# Fitting a minibinder to a TIGR02594 family protein

The target is a protein of the TIGR02594 family, and the sequence used here may represent just one of its domains. The binder is a helical miniprotein of 66 residues.

Target sequence: MQTRSLYRQPSNLFTRHSEQHEGATVRYSWMDIANNERGVKEVVGNTHNPRIIAYHATTTLKATTDEVPWCSSFLNWVMKEAKYPLTRSAAAVSWATYGQPCELQLGCIVVFRRRGGNHVGLCVGFTPTHIMVLGGNQANEVNVRPYPRADFIGARLPKPLKSADQQILNTRLGN

Starting binder: MTEKEKQDIIALIFVVFKSVMNPGGESKFKKLKGLSDEETALELMEEMKKNGFSDIYDSFKKMLEQ

In silico complex, binder last:
Amino acid sequence: MQTRSLYRQPSNLFTRHSEQHEGATVRYSWMDIANNERGVKEVVGNTHNPRIIAYHATTTLKATTDEVPWCSSFLNWVMKEAKYPLTRSAAAVSWATYGQPCELQLGCIVVFRRRGGNHVGLCVGFTPTHIMVLGGNQANEVNVRPYPRADFIGARLPKPLKSADQQILNTRLGN
Amino acid sequence: MTEKEKQDIIALIFVVFKSVMNPGGESKFKKLKGLSDEETALELMEEMKKNGFSDIYDSFKKMLEQ
């Protein structure tokens, strides 16, 4: 059953949109951690961004250059900082079986099929046709980009959720 | 694009703003100026751009220019 939040008719625009996406102002604990990394990007030349190398250090590959694909490394780093389990894999597809499945929602982990592999990031919004993703290695940077829902293959949350994050999920499920 | 698709993008702008900006910041943009939903969404895009979210601004600008 579709959630009723997308079809509610609130009394004014901000109230309507807030009610349609109840919990948008209350975020899962990993979301602020990920948001604080926006703008981290690969450096040109012979040097490498030590922040991206730190992301890689959370995976068993432990890549030492910022040119190795790092969307999964970034999300591993975010989950480590949020004190949740990691995949420890540099492969974006490792997130497709991570934790527990969920309905597409704000702050969930989203995995995509892409030409040449997979991509992973965090949902910050969606329409029937697109998902807005906060992720690493998007145009060589941590930023927000749209991806077609046609490429989307799975939504995940950590398991178990800590108490505050479980409360957010319960509210979104109508409990 | 259809009117529904446009309204979906407008709603998405509001949701993304709430997802990435400080909680409650959007309240200053509600109908204090008598703006339509679309006009308000455009102001939210500008605010996100001013706060370092040029990536979001560019994405929405492209979507709206369909």

The site centres on target strands carrying V124 to T127, M132 and N143 to P146. Around them lie the helical residues M31 and N35 and the loop residues A24 to R27, R38, L106 and P128. The starting binder meets this surface mainly through helices 1 and 4.

All structures and outcomes here are model predictions, and none has been checked by experiment. Each variant is compared with its parent, the best design up to that point. Edits always refer to binder residues.

## Helix 4 and the edge of helix 1

The variant E26->D/F60->Y/M63->F ranks lower than the starting design. In the parent, binder F60 rests against target M132 and binder M63 against target H130, while binder E26 only grazes target T25. The edits add a hydroxyl to one hydrophobic contact and replace a flexible chain with a rigid ring at another. Either could disturb the fit, but the variant cannot be placed reliably on the target, and no single edit can be blamed.

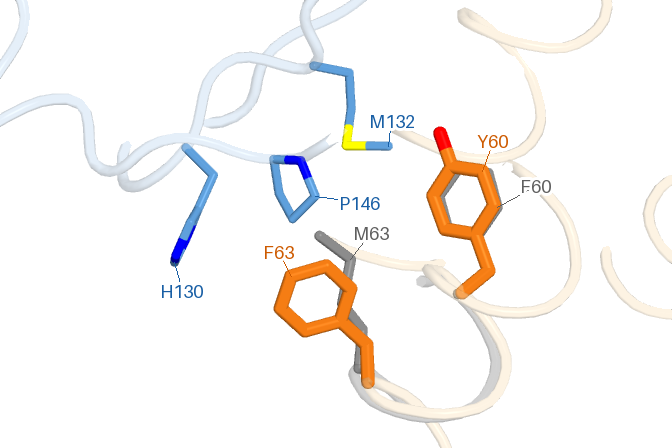
M63->F and F60->Y near target H130, M132 and P146, with old side chains in gray, new ones in orange and target residues in blue. Here and below, any dashes link polar atoms that lie close in one sampled model; a bond that most other predictions lack is treated as absent in the text.

With D55->F/I56->W/M63->R, the design ranks far lower. The parent's D55 lies against target N143 and hydrogen-bonds to the backbone of target V144, whose side chain meets binder I56. Phenylalanine cannot make that bond, tryptophan needs much more room than isoleucine, and arginine brings a charge beside target H130. These are plausible costs, though no dependable complex emerges to tell them apart.

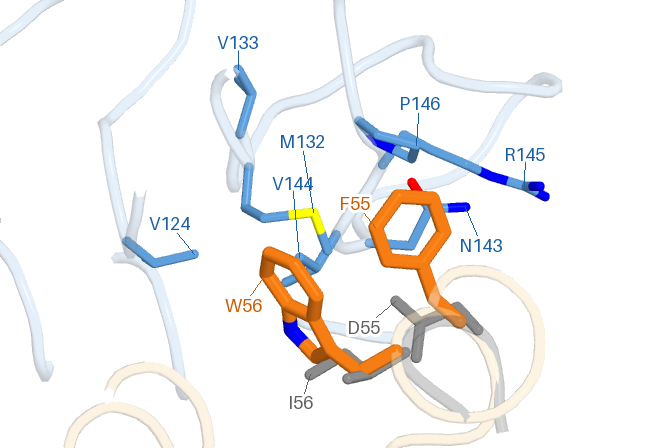
D55->F and I56->W laid onto the parent's pose, beside target M132 and N143 to P146.

K18->R ranks about level with the parent. The lysine contacts target A24, and its backbone hydrogen-bonds to target R27. Arginine keeps the length and positive charge but only brushes target F14, S18, A24, T25 and R27. The looser contacts bring no advantage, so the lysine stays.

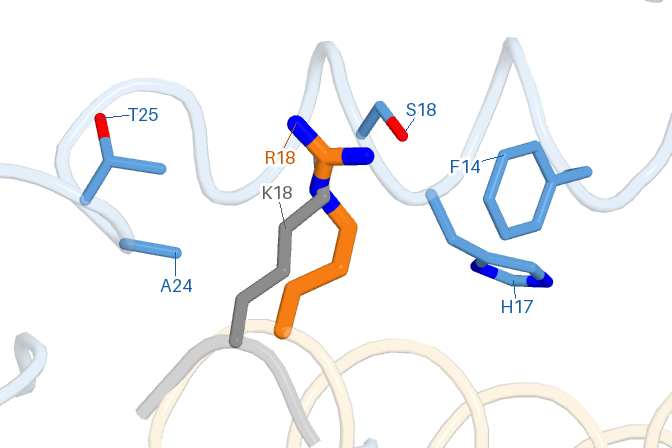
K18->R with target F14, H17, S18, A24 and T25.

On its own, M63->S ranks lower. Serine is probably too short to replace methionine's contact with target H130, and the variant's position on the target becomes uncertain. Phenylalanine and arginine here also appeared in lower-ranking variants, which is consistent with a preference for a long, flexible, nonpolar chain, although only serine is tested alone.

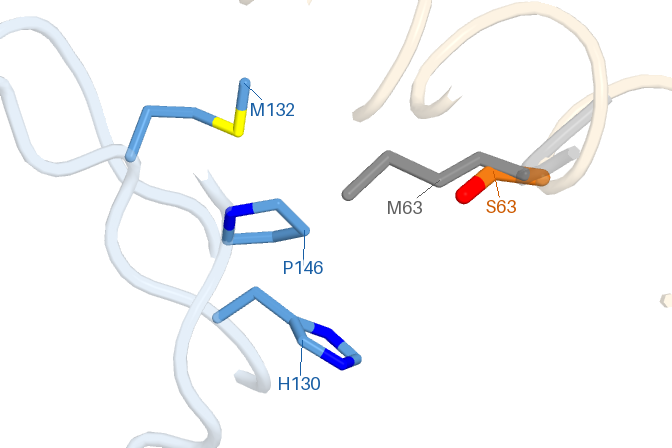
M63->S laid onto the parent's pose, near target H130, M132 and P146.

## Helix 1 and the residues beyond it

The combination S19->P/K30->R/D37->W ranks lower. Binder K30 and D37 have no lasting contact with the target, but binder S19 is closely engaged: its backbone hydrogen-bonds to target R27 and N35, and it both touches target V124 and bonds to that residue's backbone. Proline lacks the hydroxyl and tends to distort helices. That makes it the likeliest culprit, although the edits are not separated and the complex is poorly defined.

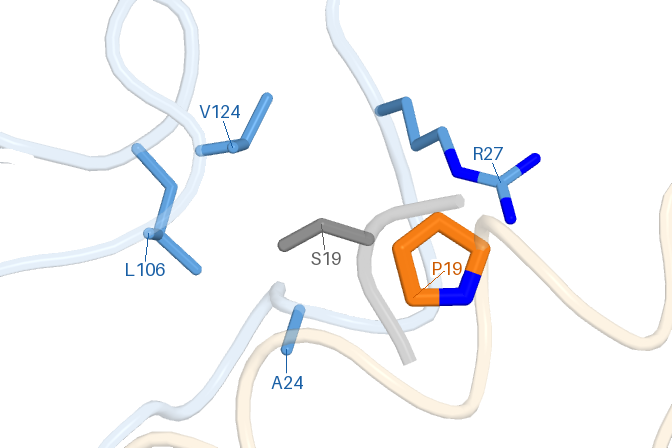
S19->P laid onto the parent's pose, among target A24, R27, L106 and V124.

The single edit S19->L also ranks lower, with no trustworthy placement. Leucine suits a helix well, so helix distortion is an unlikely explanation this time. Like proline, it cannot offer a side-chain hydrogen bond to target V124, and it is bulkier than serine. The position appears to need something small and polar.

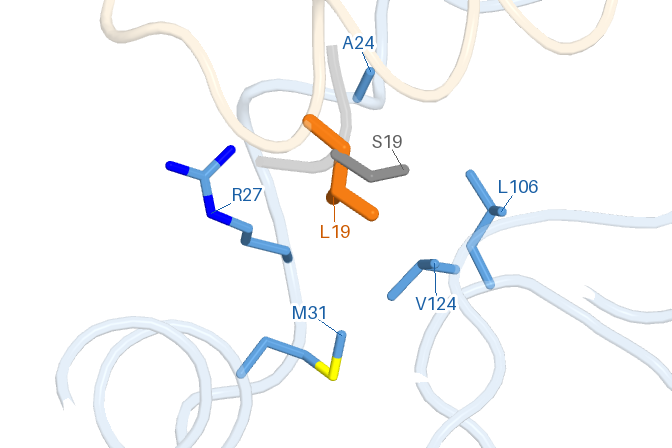
S19->L with target A24, R27, M31, L106 and V124.

L12->Y ranks below the parent. Binder L12 lies across target G125, F126, T127 and M132. Because glycine has no side chain, a neighbour can come very close to the strand there, and leucine seems to fill that space. A long, flat tyrosine may not fit, though the prediction is too uncertain to show its contacts.

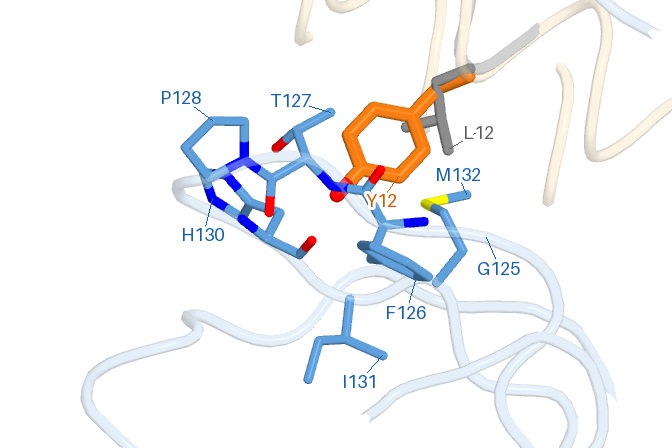
L12->Y laid onto the parent's pose, over target G125 to P128 and H130 to M132.

S27->G leaves the ranking essentially unchanged. This helix 2 position has no persistent target contact as either serine or glycine. The binder settles a little differently and its K18 picks up contact with target F14, but with no net benefit the edit is dropped.

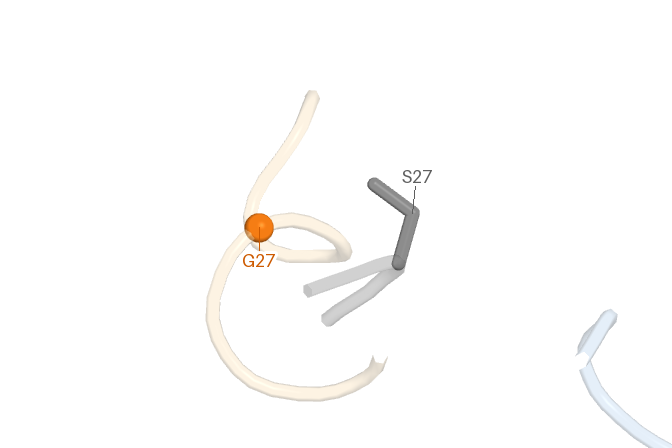
S27->G with the old binder laid onto the new pose and no target residue close enough to draw.

L12->H ranks far lower, and the model finds no convincing arrangement of the pair. Histidine puts a polar ring where leucine covered target G125 to T127 and M132. Burying its nitrogens without hydrogen-bond partners would be costly, which may add to the shape mismatch suspected for tyrosine.

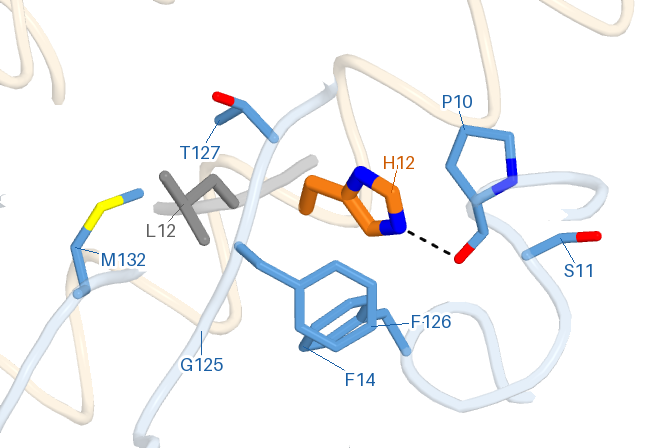
L12->H with target G125 to T127 and M132, along with target P10, S11 and F14.

The conservative edit L12->I ranks lower too. Isoleucine matches leucine in size and hydrophobicity but branches closer to the backbone. No reliable pose shows what replaces leucine's contacts, yet the substitutions together suggest that the patch around target G125 selects for shape as well as nonpolar character.

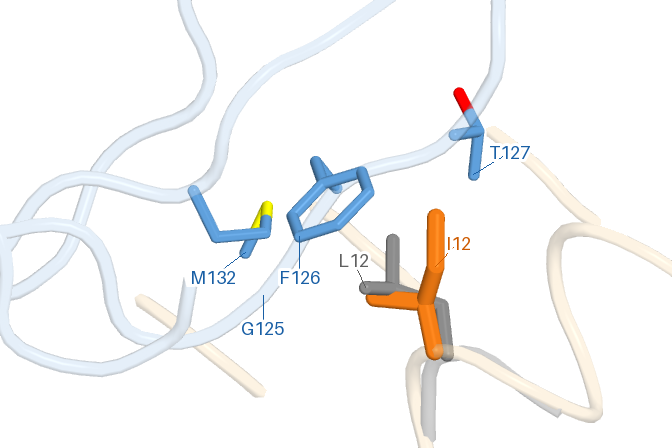
L12->I laid onto the parent's pose, against target G125, F126, T127 and M132.

N22->H ranks much the same as the parent. The asparagine, in the loop after helix 1, only skims target R27, and histidine makes no regular contact at all. Little seems to depend on that touch, and the parent is kept.

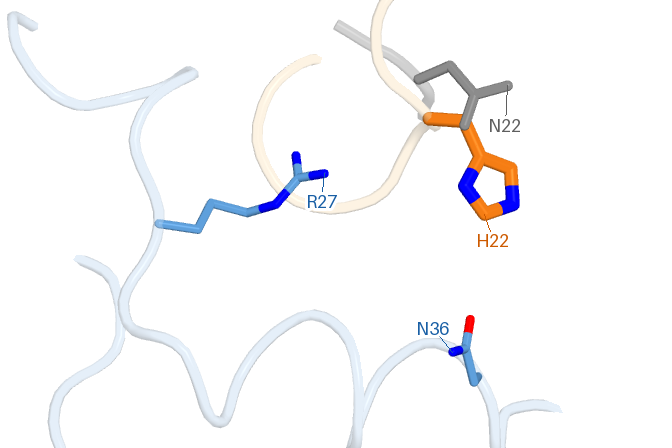
N22->H near target R27 and N36.

## Around target V144 and V124

D55->W ranks far lower. It trades a small, charged hydrogen-bond acceptor for a large ring, and the binder no longer has a well-defined place on the target. Phenylalanine here was also part of a steep drop. Both results suggest that aromatic bulk suits the polar surroundings of target N143 and the V144 backbone poorly.

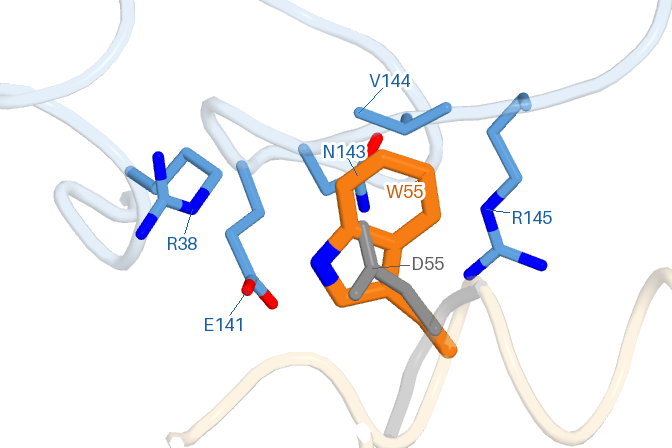
D55->W laid onto the parent's pose, near target R38, E141 and N143 to R145.

V15->S/K18->E/S19->E ranks lower. The edits shrink the side chain touching target L106, reverse the charge next to target A24, and put a longer, charged residue where serine bonds to target V124. The last would fit the apparent need for a small residue at binder position 19, but without a credible complex the effects cannot be separated.

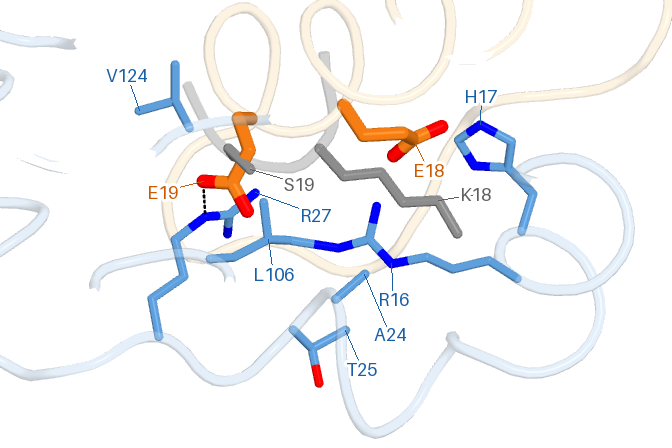
S19->E and K18->E with target A24, T25, R27, L106 and V124.

With I56->K, the design ranks far below the parent. Isoleucine makes a hydrophobic contact with target V144, whereas lysine brings a positive charge close to that valine and to target R38. The variant's pose is unresolved, but this result and the earlier one involving tryptophan are consistent with a need for a compact nonpolar side chain.

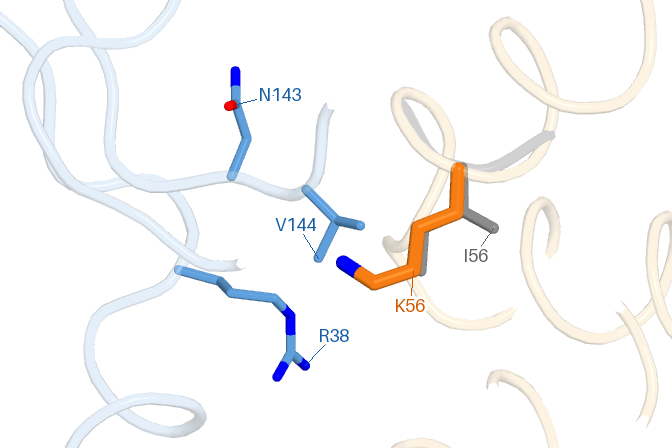
I56->K laid onto the parent's pose, beside target R38, N143 and V144.

## Binder positions outside the contact surface

K4->E/Q7->K/F29->M ranks higher and becomes the new parent. None of these positions holds a contact with the target before or after. The binder repositions, losing the backbone hydrogen bonds from its K18 and M21 to target R27 and the packing of its S19 against target V124. Binder K62 also comes near the like-charged target R145. These changes do not explain the gain. An effect on the binder's own fold is possible, but no individual edit can take the credit.

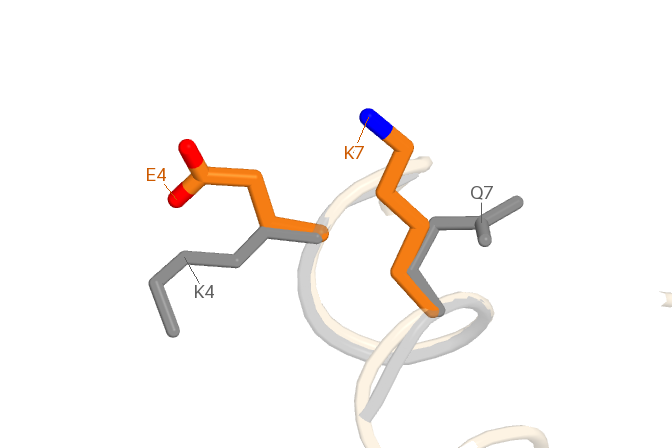
Q7->K and K4->E with the old binder laid onto the new pose and no target residue near enough to draw.

## The strands at target F126 and P146

V15->Q ranks far higher and is carried forward. In the current parent, valine makes only glancing contact with target L106, V124 and G125. Glutamine lies against target L106 and G125 and hydrogen-bonds to the backbone of target F126. Its reach and amide tip probably both matter, since the shorter serine, tried alongside other edits, brought no gain.

The binder also moves. Its D8 meets target P128, and its V16 gains packing and a backbone-to-backbone hydrogen bond with target V124. In exchange, binder G52 loses a backbone bond to target R38, and binder D55 lets go of target N143 and V144.

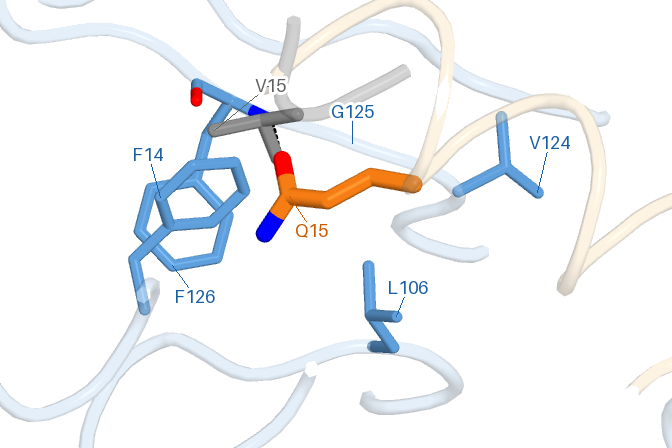
V15->Q with target F14, L106, V124, G125 and F126.

S59->I ranks higher still and is kept. Serine touched target P146 in the starting design but no longer does so consistently in this parent. Isoleucine reaches the proline ring, and this nonpolar contact is a plausible source of the gain. The complex adjusts again, bringing binder P23 against target T25.

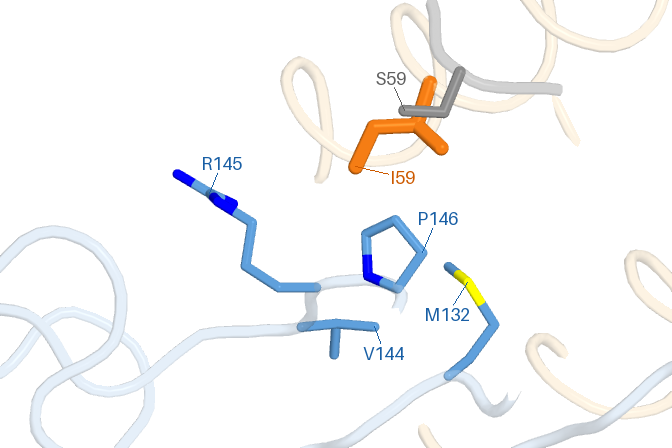
S59->I with target M132, V144, R145 and P146.

## The resulting interface

The best design carries K4->E/Q7->K/V15->Q/F29->M/S59->I. It ranks far higher than the start, and its interface is predicted with confidence. Binder K18 and M21 again make backbone hydrogen bonds to target R27, and binder D55 now forms a salt bridge with target R145.

Final binder: MTEEEKKDIIALIFQVFKSVMNPGGESKMKKLKGLSDEETALELMEEMKKNGFSDIYDIFKKMLEQ

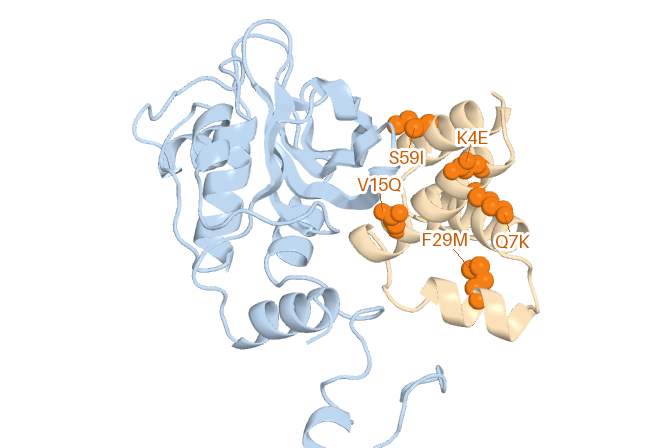
The whole final complex, with the target in pale blue, the binder in pale orange and side chains that differ from the start as orange spheres.

## What this target wants from a binder

On helix 1, the predictions favor leucine at position 12, covering target G125 to T127 and M132. They favor glutamine at 15, long enough to bond to the target F126 backbone, and a small polar serine at 19, bonded to the target V124 backbone. Binder V16 adds packing against target V124 and M132, though it is never varied.

On helix 4, they favor aspartate at 55 near target R145, and isoleucines at 56 and 59 against target V144 and P146. Phenylalanine at 60 covers target M132 but is never edited alone. Methionine at 63 is preferred to serine, although it is not among the final contacts.

The predictions argue against rings or even isoleucine at binder position 12, bulk at 19, aromatics at 55 and a positive charge at 56. Modest changes at 18, 22 and 27 make little difference. Overall, they favor closely fitted aliphatic side chains over the target's strands, with polar groups placed where its backbone offers a partner.